The target is a ricin B lectin domain-containing protein from a Flavobacteriales bacterium.

Target sequence: MYRKALFGLILLAGFGTSAAIAQCKSLAKTSCVPSLGDYLPNGRLYQSVVEKGTSGELHMVLNGGQHYRIITCADEKLGATEWVLKDANGKVLFDNREHNMAQVWDIEVSTTQEFVMELEVGEKRGVGRGCSCVLVGYKRSPLDQLSE

Starting minibinder: QPPPPGELDRPLTDADRAEFRRLYREKVAPRLGRDPDIVLGPPGNELPSDLTPEERAEFRALIRSR

Predicted starting complex, target first:
Amino acid sequence: MYRKALFGLILLAGFGTSAAIAQCKSLAKTSCVPSLGDYLPNGRLYQSVVEKGTSGELHMVLNGGQHYRIITCADEKLGATEWVLKDANGKVLFDNREHNMAQVWDIEVSTTQEFVMELEVGEKRGVGRGCSCVLVGYKRSPLDQLSE
Amino acid sequence: QPPPPGELDRPLTDADRAEFRRLYREKVAPRLGRDPDIVLGPPGNELPSDLTPEERAEFRALIRSR
Repeated sequence: MYRKALFGLILLAGFGTSAAIAQCKSLAKTSCVPSLGDYLPNGRLYQSVVEKGTSGELHMVLNGGQHYRIITCADEKLGATEWVLKDANGKVLFDNREHNMAQVWDIEVSTTQEFVMELEVGEKRGVGRGCSCVLVGYKRSPLDQLSE
Repeated sequence: QPPPPGELDRPLTDADRAEFRRLYREKVAPRLGRDPDIVLGPPGNELPSDLTPEERAEFRALIRSR
């Protein structure tokens, strides 16, 4: 029952590492990375070559006490990415359509927990194929550094 | 008079963000029926878009007092 989600994650990681990854890394460097600001990349780069109008899901665990920046970018011909962030129970926490199609949003959690990000890359009636990327940056809490 | 564009006079420090988390947990999350342990907002030096003008003013006052 719950193994379907694990298989989905495994398949994405296993199948996304070949020539498509190399093609999308250039896009990530030029279009996603500049949005990091003072957030650090921590190997959380999700990328795929997709058709315009493609939908997808990402499952991510965010650690309590850390600040995250979720960055979406895609080849210009795909158009803006629509995305929604849900908690593990499926409750919608953020929908970028309500925020002027924001491609970058910050999230901070007090307790470590899982989130689901649902994406739609461009309009369904459009034609095109290109890279879609999600980059997650983080900042360490300075409060974890203070002892006195 | 309303403040100029760019909502805050200075970049948020980590201490400022801790005070905002407290305000968010105590007032904003209950008003929106949202999990107080999850804080969402636009990037940079802006306060979240779902604050009321009163909540925005309260946060600015907290930052200024520090």

Every structure and every change in binding described here comes from computation, not experiment.

## Variant 1: Arg17

Mutating Arg17 to Gln is expected to make little difference, so the starting design remains the incumbent. The arginine, in the binder's first helix, only grazes the target's Tyr39, His67 and Glu108. The glutamine makes no lasting contact, and those marginal touches appear dispensable.

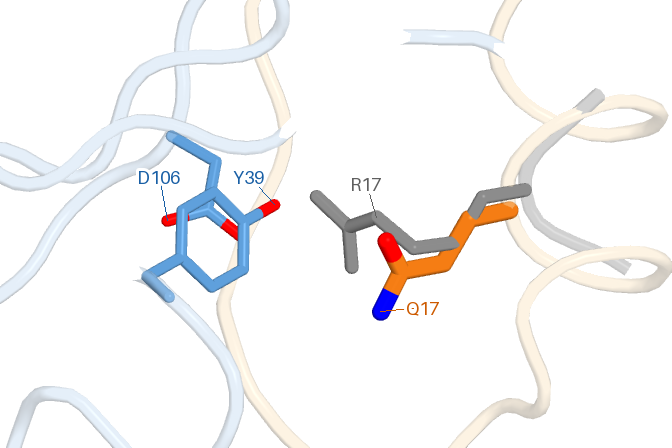
Arg17 to Gln near target Tyr39 and Asp106, with the old side chain gray, the new one orange and target residues blue. Each close-up shows one of several predicted models, with close polar atoms joined by dashes; a bond that most other predictions lack is treated as absent in the text.

## Variant 2: Pro3 and Pro43

Pro3 to Leu and Pro43 to His together are expected to help greatly, and this variant becomes the incumbent. Position 3 has no steady target contact with either side chain. In the binder's interface loop, Pro43 rests against target Val104, whereas His43 also reaches Trp105 and Asp106, hydrogen-bonding to the latter as a proline side chain cannot.

Elsewhere, binder Arg34 gains a hydrogen bond to the backbone of target Val92 and packing against Leu93, and binder Asp37 bonds to target Thr111. The binder's Leu40 and Pro42 lose their hold on Trp105. The histidine is the likelier contributor, but neither mutation is tested alone.

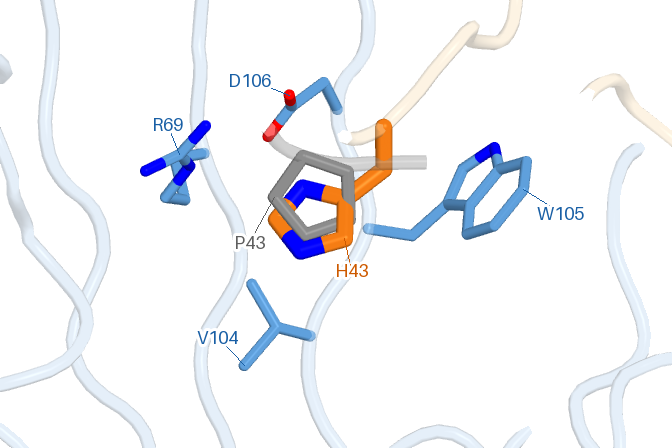
Pro43 to His beside target Arg69, Val104, Trp105 and Asp106.

## Variant 3: Asp35 and Pro48

Combining Asp35 to Glu with Pro48 to Ala is expected to hurt badly. In the incumbent's loop, Asp35 brushes target Gln113 and Pro48 lies against target Trp105, but the variant cannot be placed reliably on the target. Losing the proline's rigid ring could loosen the loop, or the longer acid could fit poorly.

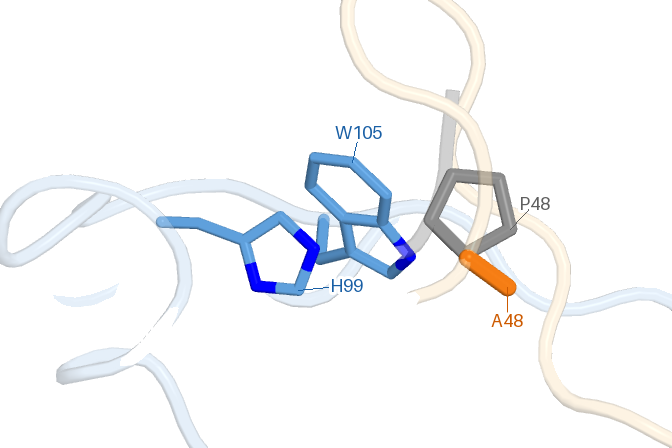
Pro48 to Ala, overlaid on the incumbent's pose, with target His99 and Trp105.

## Variant 4: Leu40

Leu40 to Ile is expected to help a great deal, giving a new incumbent. Both loop side chains sit against the target's hydrophobic Leu93, Phe94 and Ile107, and binder Glu46 and Ser49 actually lose their packing on target His99. The contacts therefore do not explain the gain. One possibility is that β-branched isoleucine favors an extended backbone, which would suit a segment that pairs with a target strand.

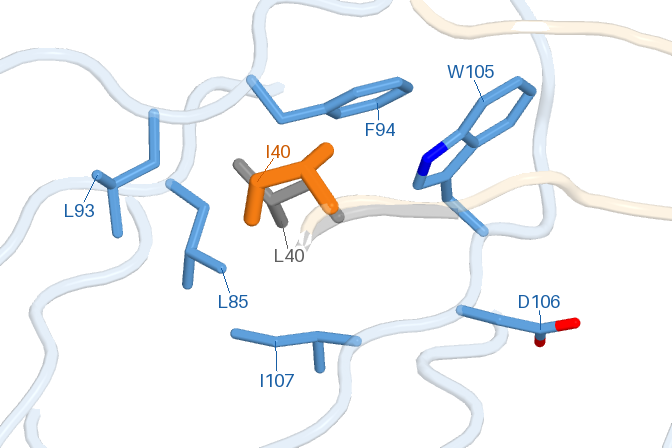
Leu40 to Ile among target Leu85, Leu93, Phe94, Trp105, Asp106 and Ile107.

## Variant 5: Leu47

With Leu47 to Phe, the change is expected to hurt substantially. Either loop residue makes only glancing contact with target His99 and Trp105, leaving no clear explanation at the interface. The larger ring may disturb the binder's own packing.

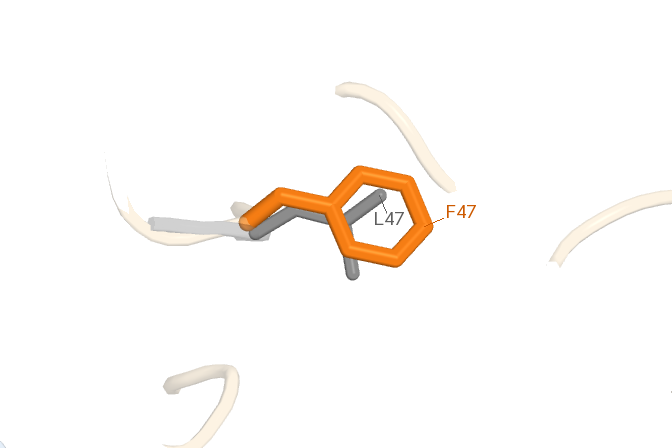
Leu47 to Phe, with no target residue near enough to show.

## Variant 6: Arg25 and Ile38

Arg25 to Asn, paired with Ile38 to Ser, is expected to hurt severely. From the first helix, Arg25 hydrogen-bonds to target Ser110, while the loop's Ile38 nestles among target Leu93, Ile107, Gln113 and Phe115. No convincing complex emerges for the variant. Asparagine has less reach and serine offers little to a hydrophobic patch, so either could be responsible.

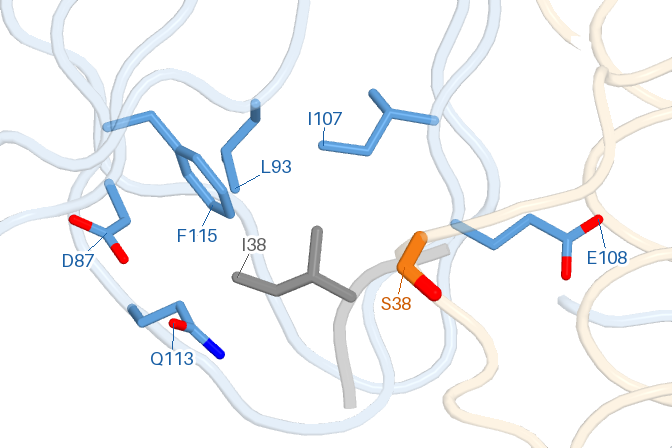
Ile38 to Ser, overlaid on the incumbent's pose, near target Leu93, Ile107, Gln113 and Phe115.

## Variant 7: Asp37

On its own, Asp37 to Leu is expected to hurt considerably. This loop aspartate pairs its backbone with target Ser110, fits against Ser110 and Thr111, and hydrogen-bonds to Thr111. With leucine, the binding mode becomes uncertain. A greasy side chain probably suits this hydroxyl-bearing target loop poorly.

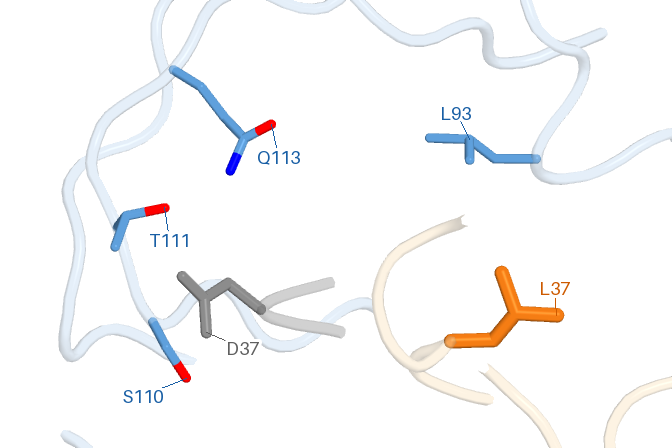
Asp37 to Leu, overlaid on the incumbent's pose, by target Ser110, Thr111 and Gln113.

## Variant 8: Leu32

Changing Leu32 to Tyr is expected to hurt markedly. Both residues, in the first helix, hardly reach target Lys91, but nearby binder Arg34 loses a hydrogen bond to the backbone of target Leu93. The bulky ring may act indirectly, by unsettling the start of the loop.

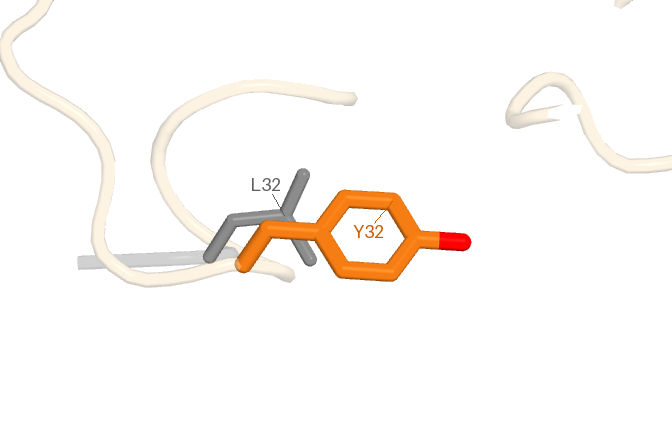
Leu32 to Tyr, with no target residue close enough to appear.

## Variant 9: Gly41

Gly41 to Pro is expected to help, and the variant takes over as incumbent. Glycine pairs backbone to backbone with target Asp106. Proline, which has no amide hydrogen, instead makes a backbone hydrogen bond to target Trp105 and lays its ring against Asp106 and Glu108.

Binder Glu46 and Ser49 regain their packing on target His99, while the binder's Ile40, His43 and Pro48 lose theirs on target Phe94, Asp106 and Trp105, respectively. The ring's added surface and a stiffer loop plausibly outweigh those losses.

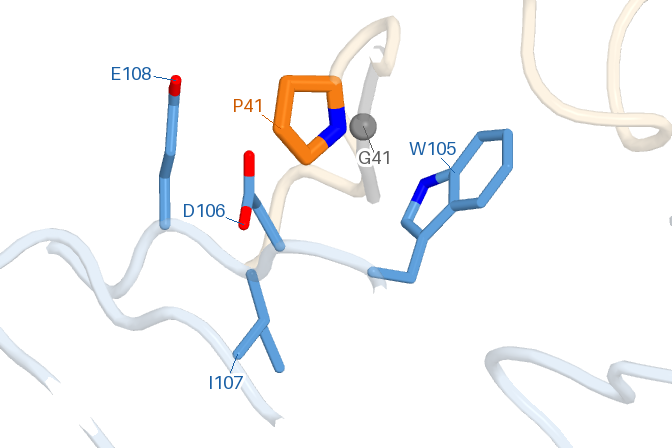
Gly41 to Pro alongside target Trp105, Asp106, Ile107 and Glu108.

## Variant 10: Ala18 and Ile38

Ala18 to Asn with Ile38 to Val is expected to leave binding essentially unchanged, and the incumbent stays. Position 18, in the first helix, has no steady target contact before or after. Val38 keeps target Ile107 and Phe115 but gives up Leu93 and Gln113, suggesting that a smaller branched hydrophobe preserves the part of the contact that matters most.

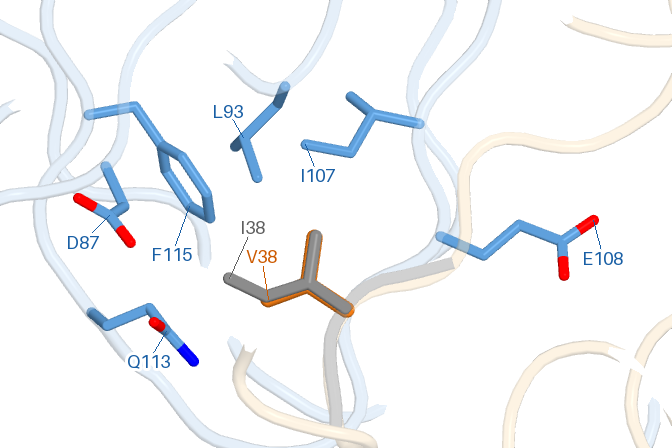
Ile38 to Val near target Leu93, Ile107, Gln113 and Phe115.

## Variant 11: Asp14 and Arg21

Asp14 to Lys plus Arg21 to Leu, both in the first helix, is expected to hurt heavily. Asp14 has no stable partner on the target, but Arg21 leans on target Glu108 and forms salt bridges with it and Asp144. The variant finds no dependable pose. Losing the charge that meets these acids is the likelier cause, although Lys14 cannot be excluded.

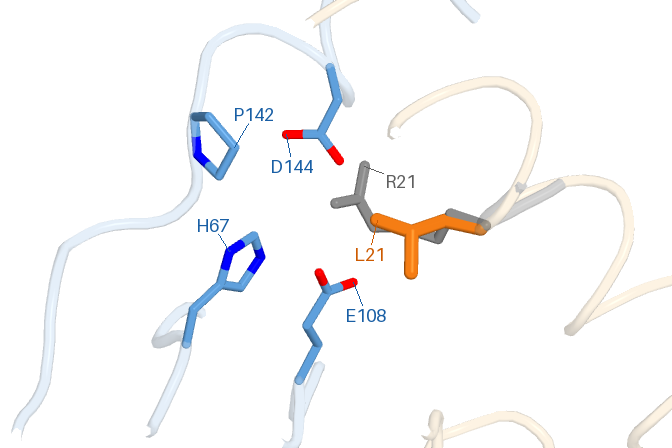
Arg21 to Leu, overlaid on the incumbent's pose, with target His67, Glu108, Pro142 and Asp144.

## Variant 12: Arg34

Arg34 to Leu is expected to hurt sharply. This loop arginine hydrogen-bonds to the backbone of target Val92 and lies along Leu93. The leucine variant has no credible docked arrangement, perhaps because its side chain could offer packing but not that bond.

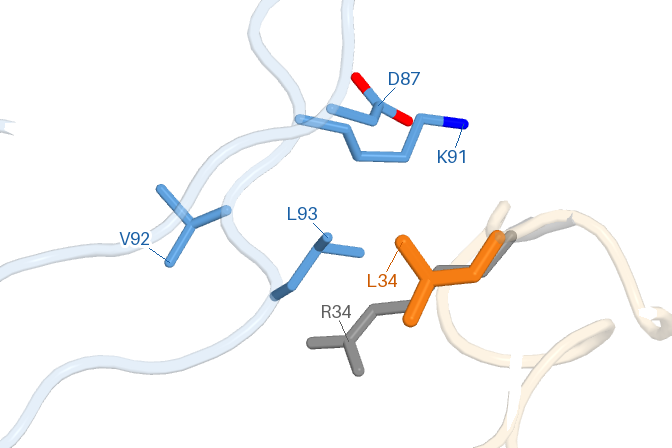
Arg34 to Leu, overlaid on the incumbent's pose, near target Asp87, Lys91, Val92 and Leu93.

## Variant 13: Arg34

Arg34 to Ser is expected to hurt a great deal, again leaving the pose unresolved. Serine can donate a hydrogen bond, but is probably too short to reach target Val92 or cover Leu93.

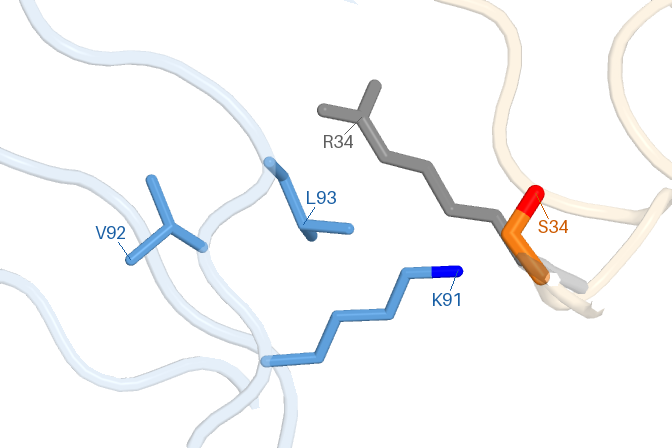
Arg34 to Ser by target Lys91, Val92 and Leu93.

## Variant 14: Arg34

For Arg34 to Met, the mutation is expected to hurt greatly. The binder shifts, and Met34 settles against target Gly43 and Arg44 instead of Val92 and Leu93. Taken together, the substitutions here suggest that neither length nor polarity suffices alone, and that arginine works by supplying both.

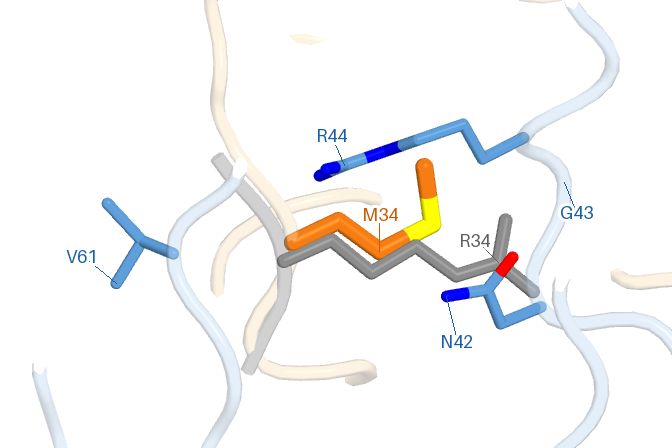
Arg34 to Met, with the incumbent overlaid on the new pose, near target Asn42, Gly43, Arg44 and Val61.

## Variant 15: Glu46 and Leu47

Introducing Glu46 to Lys and Leu47 to Lys is expected to hurt badly. In the incumbent's loop, Glu46 hydrogen-bonds to target His99 and rests on His99 and Trp105, which Leu47 only skims. The variant cannot be positioned with confidence. Lysine cannot accept a hydrogen bond as glutamate does, though the loss of the hydrophobic leucine could matter as much.

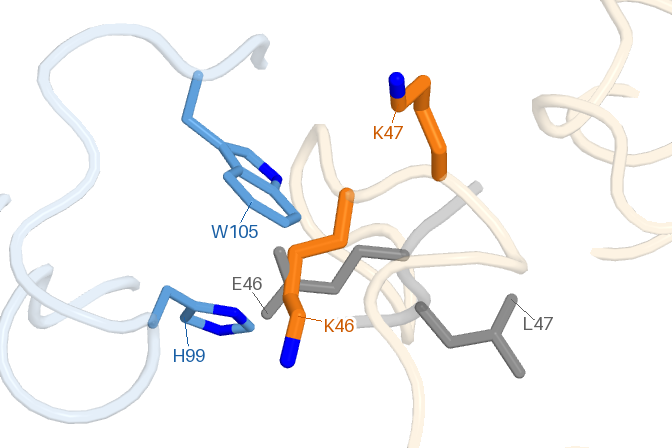
Glu46 to Lys and Leu47 to Lys, overlaid on the incumbent's pose, with target His99 and Trp105.

## Variant 16: Gly33 and Glu46

Together, Gly33 to Ala and Glu46 to Asn are expected to hurt severely. The incumbent uses the backbone of Gly33 to hydrogen-bond to target Lys91, and Glu46 to engage target His99 and Trp105. No trustworthy pose remains. Alanine may strain the turn out of the helix, or the shorter, neutral asparagine may fail to hold His99.

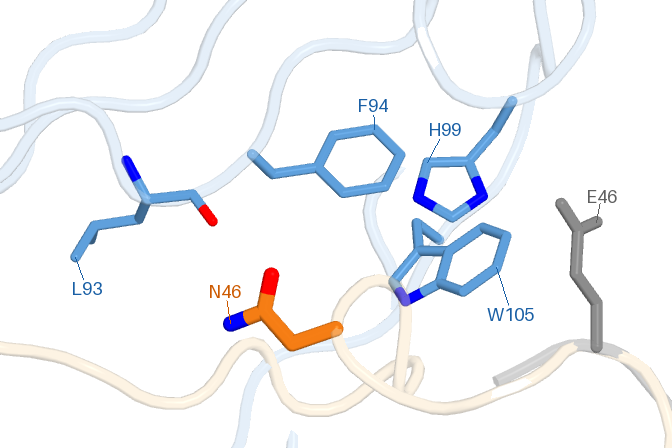
Glu46 to Asn, overlaid on the incumbent's pose, near target Leu93, Phe94, His99 and Trp105.

## Variant 17: Asp37

Asp37 to Asn is expected to be roughly neutral and is not carried forward. Asparagine retains the backbone pairing with target Ser110 and the packing on Ser110 and Thr111, losing the hydrogen bond to Thr111. Set beside the leucine result, this suggests that a compact polar side chain matters more than the charge or that bond.

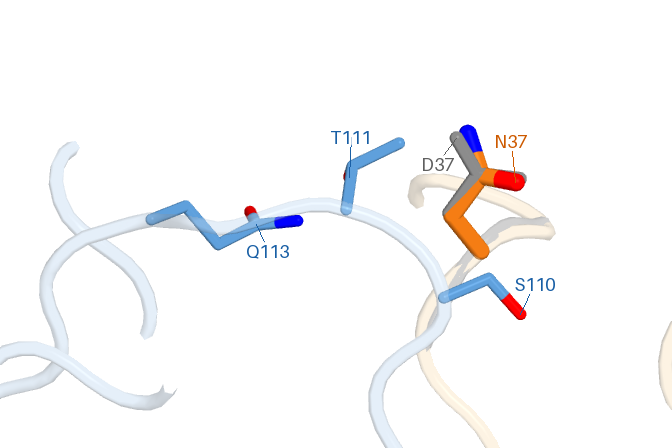
Asp37 to Asn beside target Ser110, Thr111 and Gln113.

## Variant 18: Leu32 and Asp35

Leu32 to Phe alongside Asp35 to His is expected to hurt substantially. Leu32 just grazes target Lys91, while Asp35 hydrogen-bonds to target Gln113 in this incumbent. The variant's placement is uncertain. Histidine may disrupt that bond, but the earlier tyrosine suggests that an aromatic ring at position 32 could be damaging by itself.

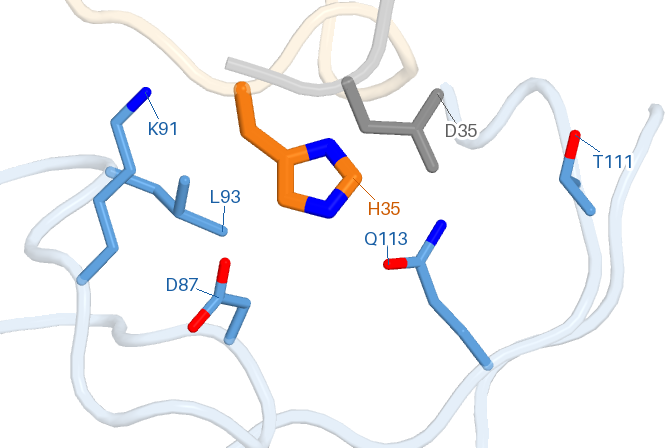
Asp35 to His near target Asp87, Lys91, Leu93, Thr111 and Gln113.

## Variant 19: Ile38

Ile38 to Tyr is expected to hurt considerably. Isoleucine fits among target Leu93, Ile107, Gln113 and Phe115, whereas the tyrosine variant yields no well-defined complex. Since valine is tolerated, the site probably lacks room for a long ring tipped with a hydroxyl.

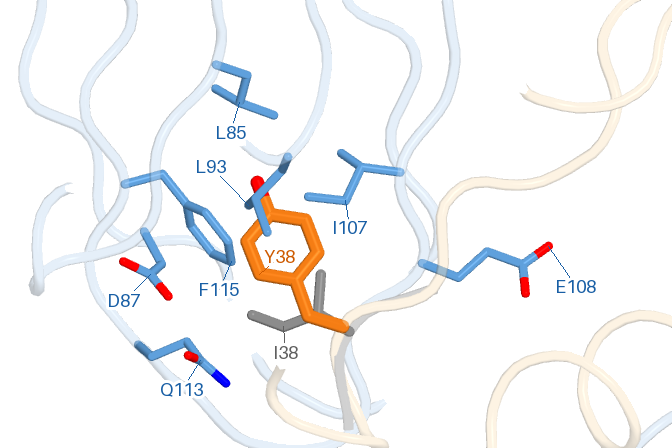
Ile38 to Tyr, overlaid on the incumbent's pose, among target Leu85, Leu93, Ile107, Gln113 and Phe115.

## The final design

Variant 9 is the best overall, carrying Pro3 to Leu, Leu40 to Ile, Gly41 to Pro and Pro43 to His. It has a confidently modelled interface and is predicted to bind far better than the starting design.

Final sequence: QPLPPGELDRPLTDADRAEFRRLYREKVAPRLGRDPDIVIPPHGNELPSDLTPEERAEFRALIRSR

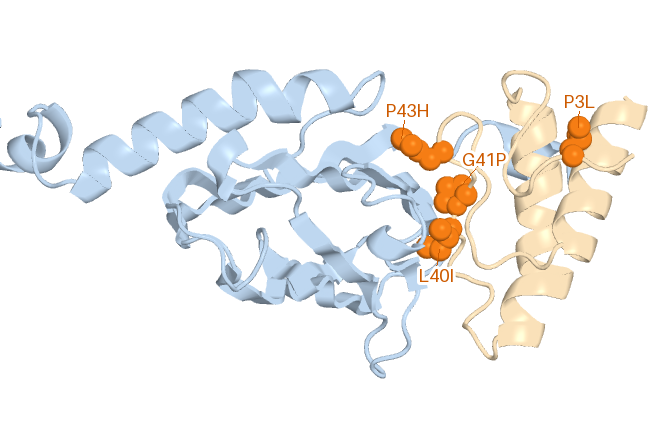
The final complex, with the target pale blue, the binder pale orange and the side chains that differ from the start as orange spheres.

The predictions favor a binder loop running along the target strand from Val104 to Glu108 and on to Ser110, anchored by backbone hydrogen bonds from binder positions 37, 39 and 41. They favor Ile or Val at 38 and Ile at 40 against the hydrophobic patch around target Ile107, Pro at 41, and Asp or Asn at 37. Arg34 is the best-supported polar anchor, meeting target Val92 and Leu93.

With less certainty, because they change only in pairs, the predictions favor His43 against target Asp106, Arg21 against Glu108 and Asp144, Arg25 against Ser110, Asp35 against Gln113, and Glu46 against His99, along with keeping Gly33 and Pro48. They disfavor replacing Arg34, putting leucine at 37, and adding aromatic bulk at 32, 38 or 47, even where the original side chain scarcely meets the target.